Nanobody designs against a cyanobacterial DUF86 protein

The target is a DUF86 domain-containing protein from Cyanophyceae.

Target sequence: MNRDKSSLLDIFNAANRVLQFAKGMDKSVLATNEEKQSAILYQIIIIGEATKRLSPEFRSQYPEIPWKDIAGMRDILVHQYDKINATTLWDVVEKDIPELLELLNCLFPDFR

Starting nanobody: EVQLVESGGGLVQAGGSLRLSCVASGIDSSIEHMAWYRQPPGNERDWVATITRRTIIYADSVKGRFTVSRDNAKNTLYLQMNSLEPEDTATYYCWDMKTQIWGQGTLVTVSS

In silico complex, binder last:
């Protein structure tokens, strides 16, 4: 598996771990569970770093994908001193991560 | 099943404007993650713009001239095309990333 394929797999696995970590939670429960917030943030950092490892050639084949926004997903969650915005975190978990997984499954059905 | 129908194409002189529409219909149809593509005569289909829940990105060739928007109440995606040039002549398609369904296309012809 080349580096781009391995990086895609890392993105996919980290996104699935976000959903697994948040399973059974709602917004209010997640907002008070700092351990889960940190665990989910770590997975989002993995998504960003793996996206940055994708070759420029690979990203240019899929210009329709918002690679910059995927790579910077951590930045919308973290303020000063790595404080997590719990409302935005819930939004990412509930909407952005499932949307990312649908995108990956649709465009790269064979990499899993 | 989701269906996508584009409209609003036609003949326009260079420097002119057109507004394309893409109406999504069907059970659970959504316009949250969509793209516009175009196919110039005799050429491959080119990406024009992507709209997601958080961002809109454009191909460099249309940035500043084309604007994507959506009307969730009408389940309709729009492409406002300004300052049209003969190179913009193409059949324009909308595409739903979630279902990978294409519309039938609408022809835009820009005369000099």
């Amino acid at each position: 598996m080349n580096r781009d394929k391995s990086s895609l797999l890392d993105i996919f696995n980290a996104a699935n771990r976000v959903l697994q970590f948040a399973k059974g939670m709602d917004k209010s429960v997640l907002a008070t569970n700092e351990e889960k917030q940190s665990a989910i943030l770590y997975q989002i950092i993995i998504i960003g770093e793996a996206t940055k490892r994708l070759s420029p050639e690979f990203r240019s084949q899929y210009p329709e994908i918002p690679w910059k926004d995927i790579a910077g997903m951590r930045d919308i969650l973290v303020h000063q001193y790595d404080k997590i915005n719990a409302t935005t975190l819930w939004d990412v978990v509930e909407k952005d991560i499932p949307e990312l997984l649908e995108l990956l499954n649709c465009l790269f059905p064979d990499f899993r | 099943e989701v269906q996508l129908v584009e409209s609003g194409g036609g003949l326009v002189q260079a420097g002119g404007s057109l507004r394309l529409s893409c109406v999504a219909s069907g059970i659970d149809s959504s316009i949250e993650h969509m793209a516009w593509y175009r196919q110039p005569p005799g050429n491959e289909r080119d990406w024009v713009a992507t709209i997601t829940r958080r961002t809109i990105i454009y191909a460099d060739s249309v940035k500043g001239r084309f604007t994507v928007s959506r009307d969730n109440a009408k389940n309709t995606l729009y492409l406002q095309m300004n300052s049209l040039e003969p190179e913009d002549t193409a059949t324009y398609y909308c595409w739903d990333m979630k279902t990978q369904i294409w519309g039938q296309g609408t022809l835009v012809t820009v005369s000099s």

All structures here are computed, and every statement about binding comes from prediction rather than measurement. Residues are numbered sequentially along each chain, not by an antibody scheme.

The starting design sits across a largely helical, acidic surface and a neighboring loop. In CDR2, R53 and R54 form salt bridges with target D91 and D96, and T55 hydrogen-bonds to target D69. Binder Y37, W47, T50 and I57 meet the target loop at P63, E64 and P66. In CDR1, H33 rests on target E99, with the like-charged binder E32 nearby. CDR3 residues M97, K98 and Q100 lie against target L103, E102 and C106, respectively. This is the first working design, against which variants are compared until one supersedes it.

Variant 1. Q100→I in CDR3 is expected to reduce affinity. Isoleucine rests on target C106 as glutamine does, and binder R53 gains a salt bridge with target E99. These contacts do not explain the decline, and Q100 stays.

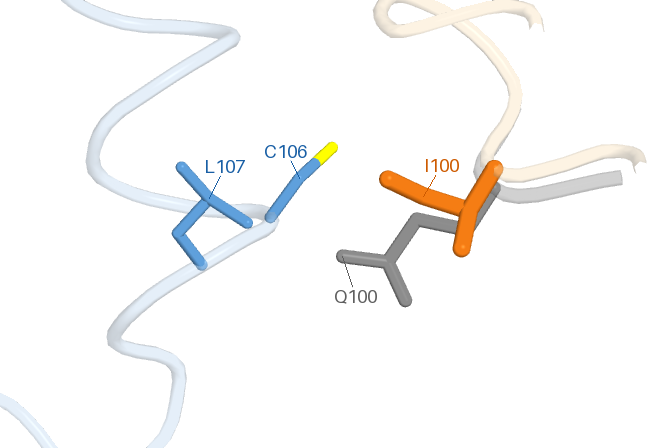
Q100→I beside target C106 and L107, with the old side chain gray, the new one orange and target residues blue. The close-ups each come from a single predicted structure, whose polar contacts are dashed; only those that persist from model to model count as bonds in the text.

Variant 2. With T50→N and R53→E in CDR2, predicted affinity falls sharply. The model cannot place the nanobody reliably. Glutamate puts a negative charge where arginine pairs with target D91 and D96, a plausible cause, although the replacement of T50, which hydrogen-bonds to the target E64 backbone, may contribute.

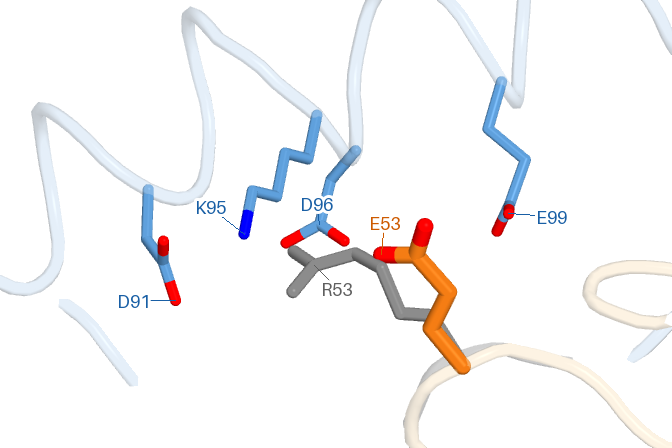
R53→E laid onto the earlier pose, near target D91, K95, D96 and E99.

Variant 3. T55→D in CDR2 is expected to reduce affinity greatly. No dependable pose emerges. Threonine hydrogen-bonds to target D69, and aspartate would set one carboxylate against another, so repulsion is the likely problem.

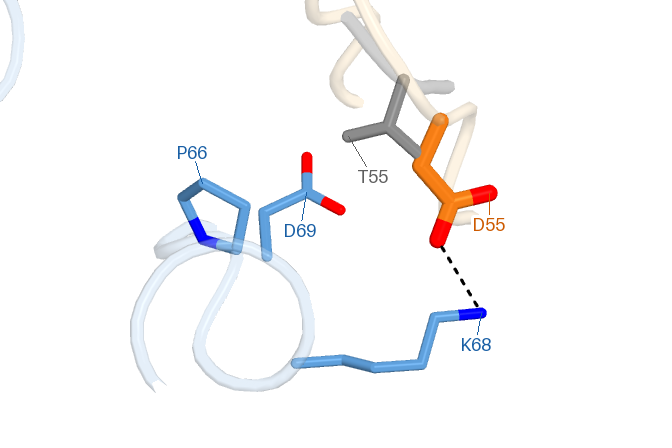
T55→D near target P66, K68 and D69.

Variant 4. Predicted affinity falls steeply with T50→E, T52→V, R54→K and I57→F, all in CDR2. The placement becomes uncertain. Glutamate brings an acid toward target E64, lysine alters the group bridging target D91 and D96, and phenylalanine adds bulk at target P66. Their effects cannot be separated.

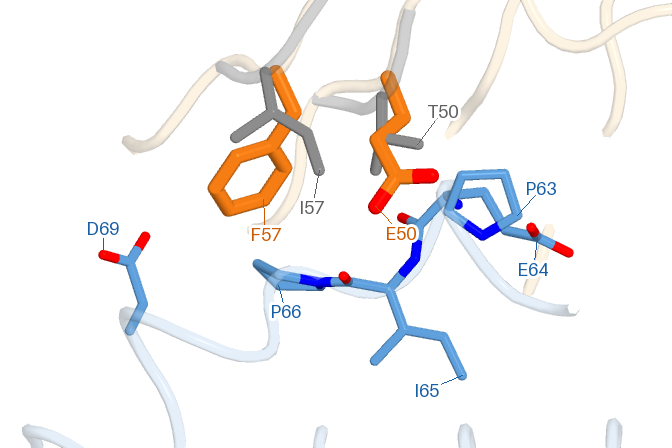
I57→F and T50→E laid onto the earlier pose, near target P63, E64, P66 and D69.

Variant 5. R54→N alone brings a large fall in predicted affinity. The binder has no convincing pose. Arginine lies against target I76 and D96 and pairs with D91 and D96, and the short, neutral asparagine probably lacks both the reach and the charge to substitute.

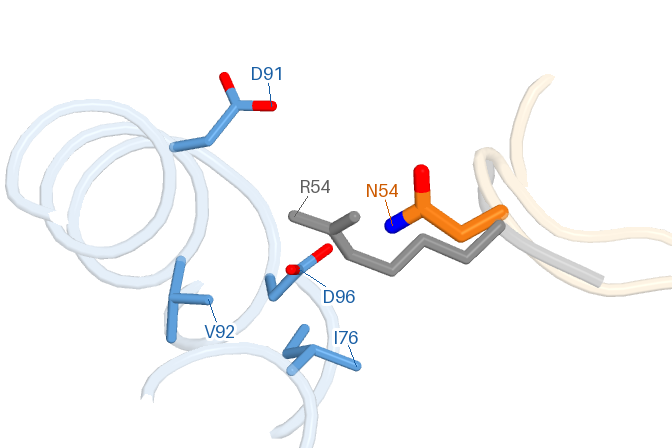
R54→N laid onto the earlier pose, near target I76, D91, V92 and D96.

Variant 6. D28→G in CDR1 is expected to enhance affinity. Neither residue touches the target consistently, though binder M97 gains contact with target E102. Removing a negative charge may help near an acidic surface, or glycine may let the loop settle differently, but the contacts establish neither. This becomes the working design.

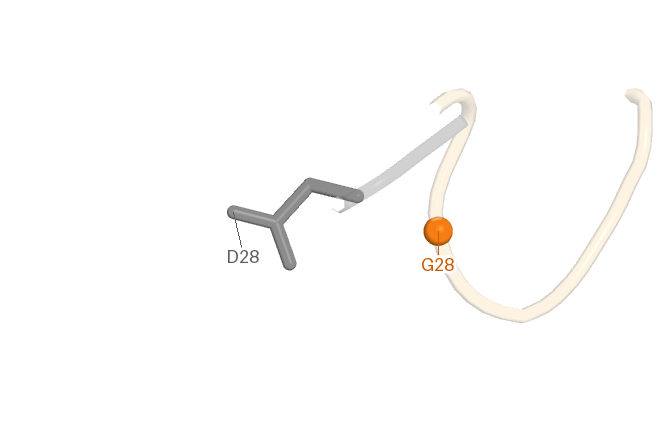
D28→G with the old binder laid onto the new pose and no target residue close enough to draw.

Variant 7. With R53→I, predicted affinity falls a long way. No reliable complex is obtained. Isoleucine cannot form arginine's salt bridges with target D91 and D96, which apparently outweigh the cost of having a positive charge near target K95.

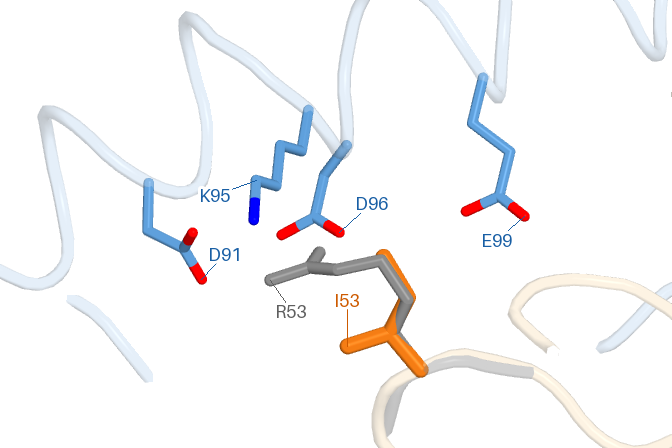
R53→I laid onto the earlier pose, near target D91, K95, D96 and E99.

Variant 8. R54→G is expected to reduce affinity severely. The pose is unresolved. Glycine gives up both the salt bridges and the contact with target I76, and this result, like that for asparagine, suggests that the pose depends on arginine's length and charge.

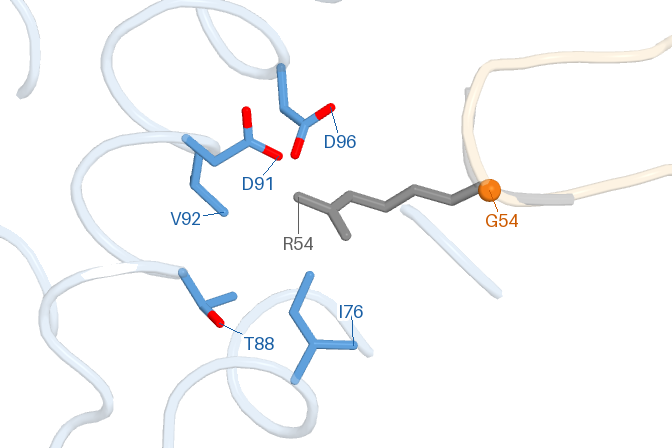
R54→G laid onto the earlier pose, near target I76, D91 and D96.

Variant 9. H33→P in CDR1 with I57→A in CDR2 produces a steep fall in predicted affinity. The model finds no trustworthy placement. Proline cannot supply the hydrogen bond that histidine makes to target E99 in the working design, and alanine offers less surface to target E64 and P66. Either could be responsible.

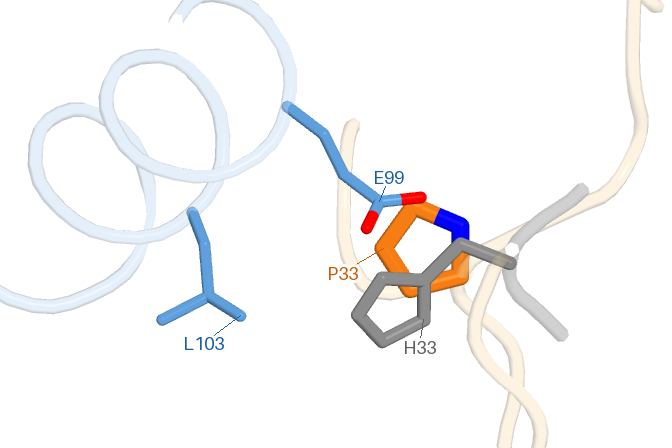
H33→P beside target E99 and L103.

Variant 10. Predicted affinity falls with T55→N. Asparagine only grazes target D69, giving up threonine's hydrogen bond, and binder M97 loses target E102. A hydrogen bond gained between binder Y37 and target E64 evidently does not compensate. The neutral amide costs less than aspartate did earlier, consistent with charge repulsion in that variant.

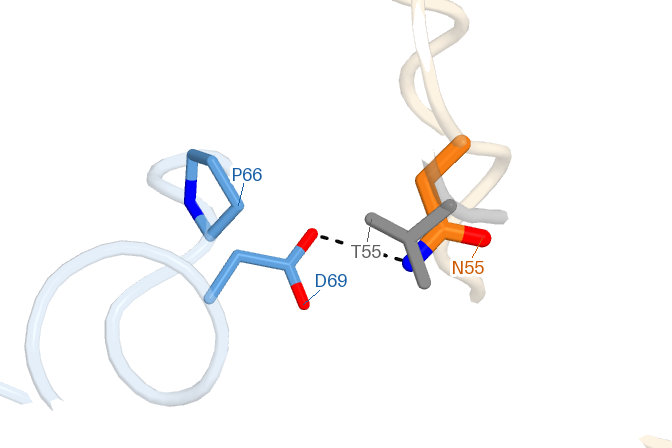
T55→N beside target P66 and D69.

Variant 11. Q100→I, now on the G28 background, is expected to reduce affinity greatly. Contact with target C106 persists, while binder M97 loses target E102. That small change hardly explains the size of the fall, but isoleucine has now been disfavored on two backgrounds.

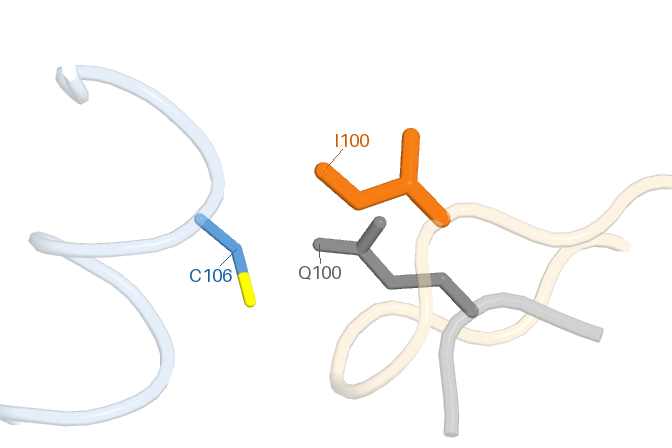
Q100→I beside target C106.

Variant 12. With T50→R, T52→A and R53→K in CDR2 and Q100→S in CDR3, predicted affinity falls heavily. The binder cannot be positioned with confidence. Lysine retains the charge facing target D91 and D96, but arginine may be too large for threonine's place against the target E64 backbone. No single replacement can be blamed.

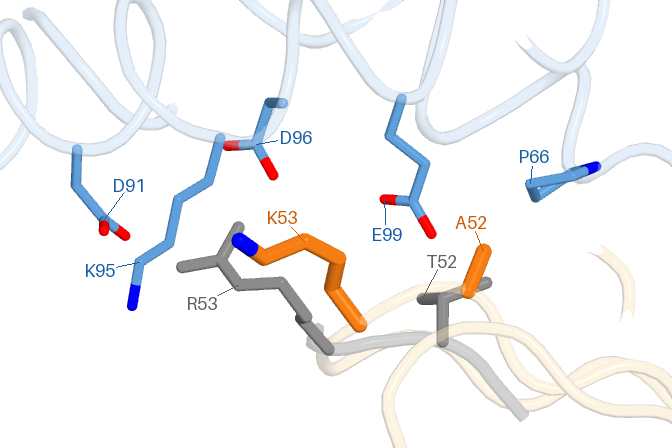
R53→K and T52→A laid onto the earlier pose, near target P66, D91, D96 and E99.

Variant 13. T50→L, R54→K and I57→L in CDR2, with K98→Y in CDR3, are expected to reduce affinity sharply. The nanobody adopts a different pose. K54 pairs with target D69 instead of D91 and D96, and Y98 moves from target E102 to K95. L50 meets target E102 and L103, while L57 meets target E64, L103 and L107. The new hydrophobic contacts apparently do not make up for the arrangement lost.

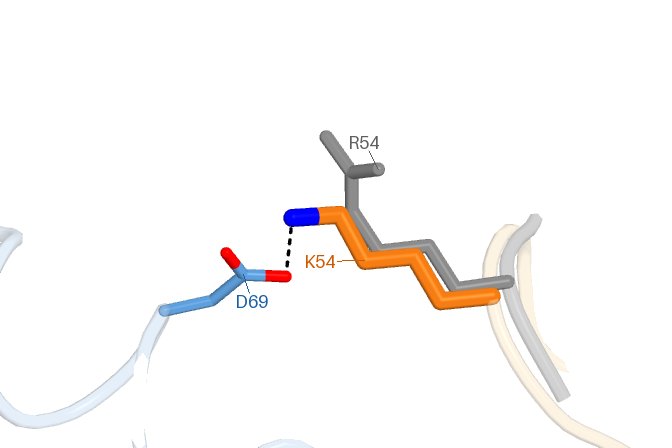
R54→K near target D69, with the old binder laid onto the new pose.

Variant 14. R53→Y with T55→R gives a large fall in predicted affinity. No credible pose remains. Tyrosine removes the charge that pairs with target D91 and D96, and arginine replaces the hydroxyl bonded to target D69. Since R53→I alone is similarly costly, losing R53 could suffice, so this says little about a positive charge at position 55.

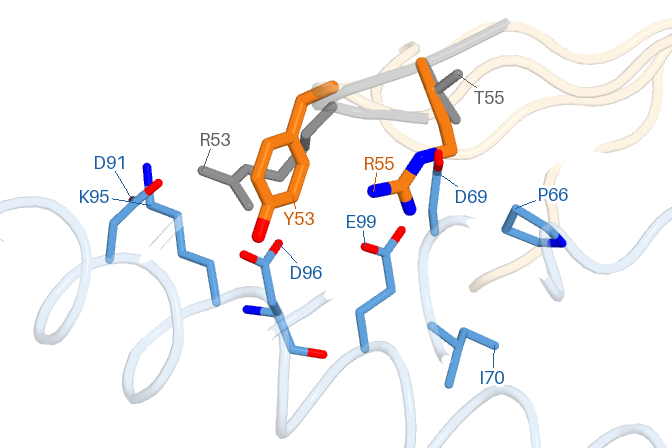
R53→Y and T55→R laid onto the earlier pose, near target D69, D91, K95 and D96.

Variant 15. Predicted affinity rises with H33→F and Q100→H. Phenylalanine gives up the hydrogen bond to target E99 but spreads across E99, E102, L103 and C106, while H100 hydrogen-bonds to the target C106 backbone. Binder Y37 and T50 gain contacts with target E64. Meanwhile, R53 loses target K95 and its salt bridge to D96, R54 lies less closely on D96, and binder E32 approaches the like-charged target E102. Broader coverage of the helix and the backbone bond plausibly outweigh these costs, though neither replacement is isolated. Both enter the working design.

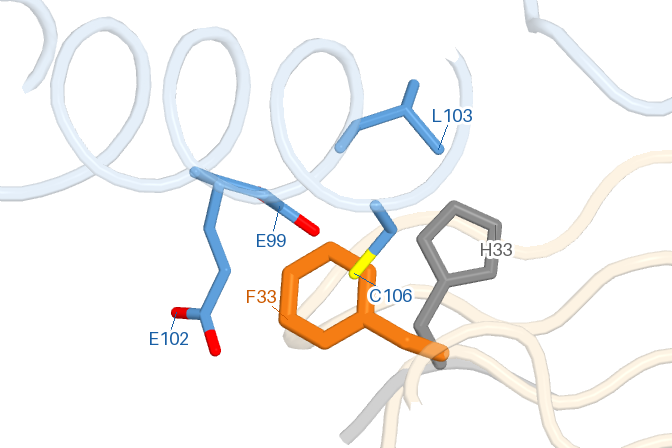
H33→F against target E99, E102, L103 and C106, with the old binder laid onto the new pose.

Variant 16. S29→A and I31→L in CDR1, with T55→K and I57→Y in CDR2, are expected to enhance affinity. T55 by now only brushes target D69 and E99, whereas K55 forms a salt bridge with target D96. Y57 keeps target P66 and extends to D69, and positions 29 and 31 make no lasting contact. Binder R54 gains a salt bridge with target E99, and binder E32 leaves target E102, though K98 loses its bridge to that residue and T50 rests less on target E64. Better charge pairing and wider coverage are reasonable explanations, but the credit belongs to the set. All four are carried forward.

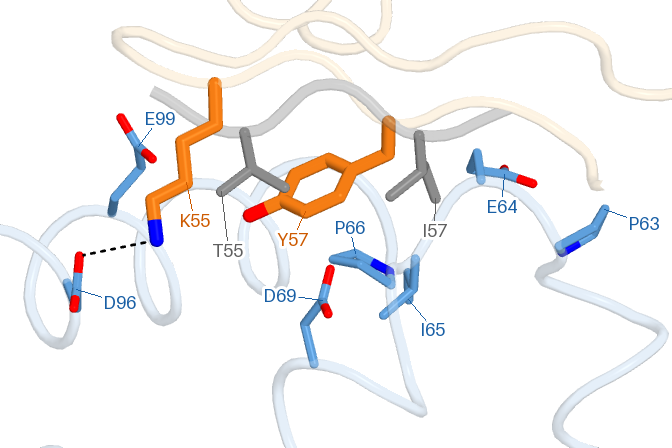
I57→Y and T55→K near target P66, D69, D96 and E99.

Variant 17. With R54→S and K98→F, predicted affinity falls. Serine keeps the backbone hydrogen bond to target E99 and adds another, but loses the salt bridges with D96 and E99 and the contact with target K95. F98 scarcely reaches target C106, and binder F33 and M97 lose it too. Either loss could matter, and the working design stands.

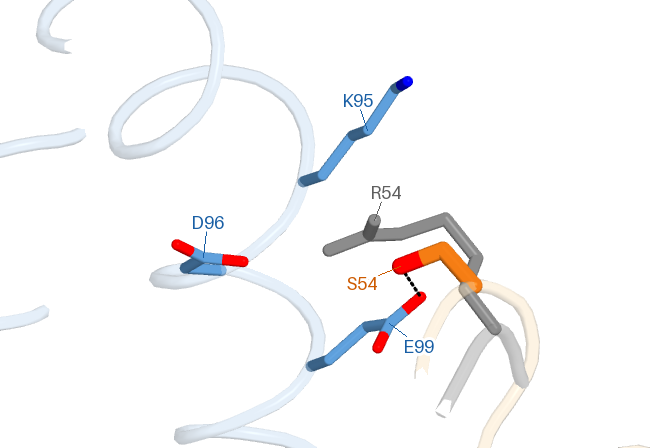
R54→S near target K95, D96 and E99.

The best design overall is variant 16, carrying D28→G, S29→A, I31→L, H33→F, T55→K, I57→Y and Q100→H. Its predicted affinity is far above that of the start, and its interface is modelled with confidence.

Final sequence: EVQLVESGGGLVQAGGSLRLSCVASGIGASLEFMAWYRQPPGNERDWVATITRRKIYYADSVKGRFTVSRDNAKNTLYLQMNSLEPEDTATYYCWDMKTHIWGQGTLVTVSS

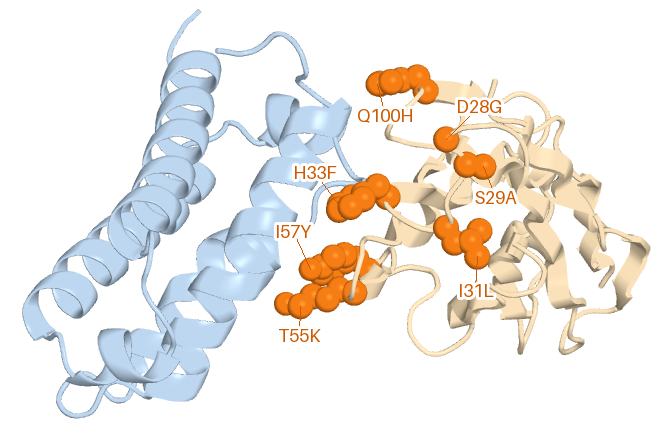
The final complex, with the target pale blue, the binder pale orange and side chains that differ from the start as orange spheres.

The predictions favor a positively charged CDR2 facing the target's acidic helix. In the final pose, R53 pairs with target E102, R54 with target D96 and E99, and K55 with target D96, while T52 hydrogen-bonds to target E99. The arginines have the firmest support, since replacing either alone sharply lowers predicted affinity in the earlier designs.

Around target L103, C106 and L107, the predictions favor broad nonpolar coverage from F33, W95 and M97, with K98 alongside and a hydrogen-bonding residue such as histidine at position 100. The target loop at P63 to P66 suits aromatic Y37, W47 and Y57, plus the small hydroxyl of T50. F33, K55, Y57 and H100 are supported only in combination, and every change to T50 comes with other replacements. The predictions favor glycine over aspartate at position 28, and argue against acids in CDR2, neutral residues at 53 or 54, and isoleucine at 100.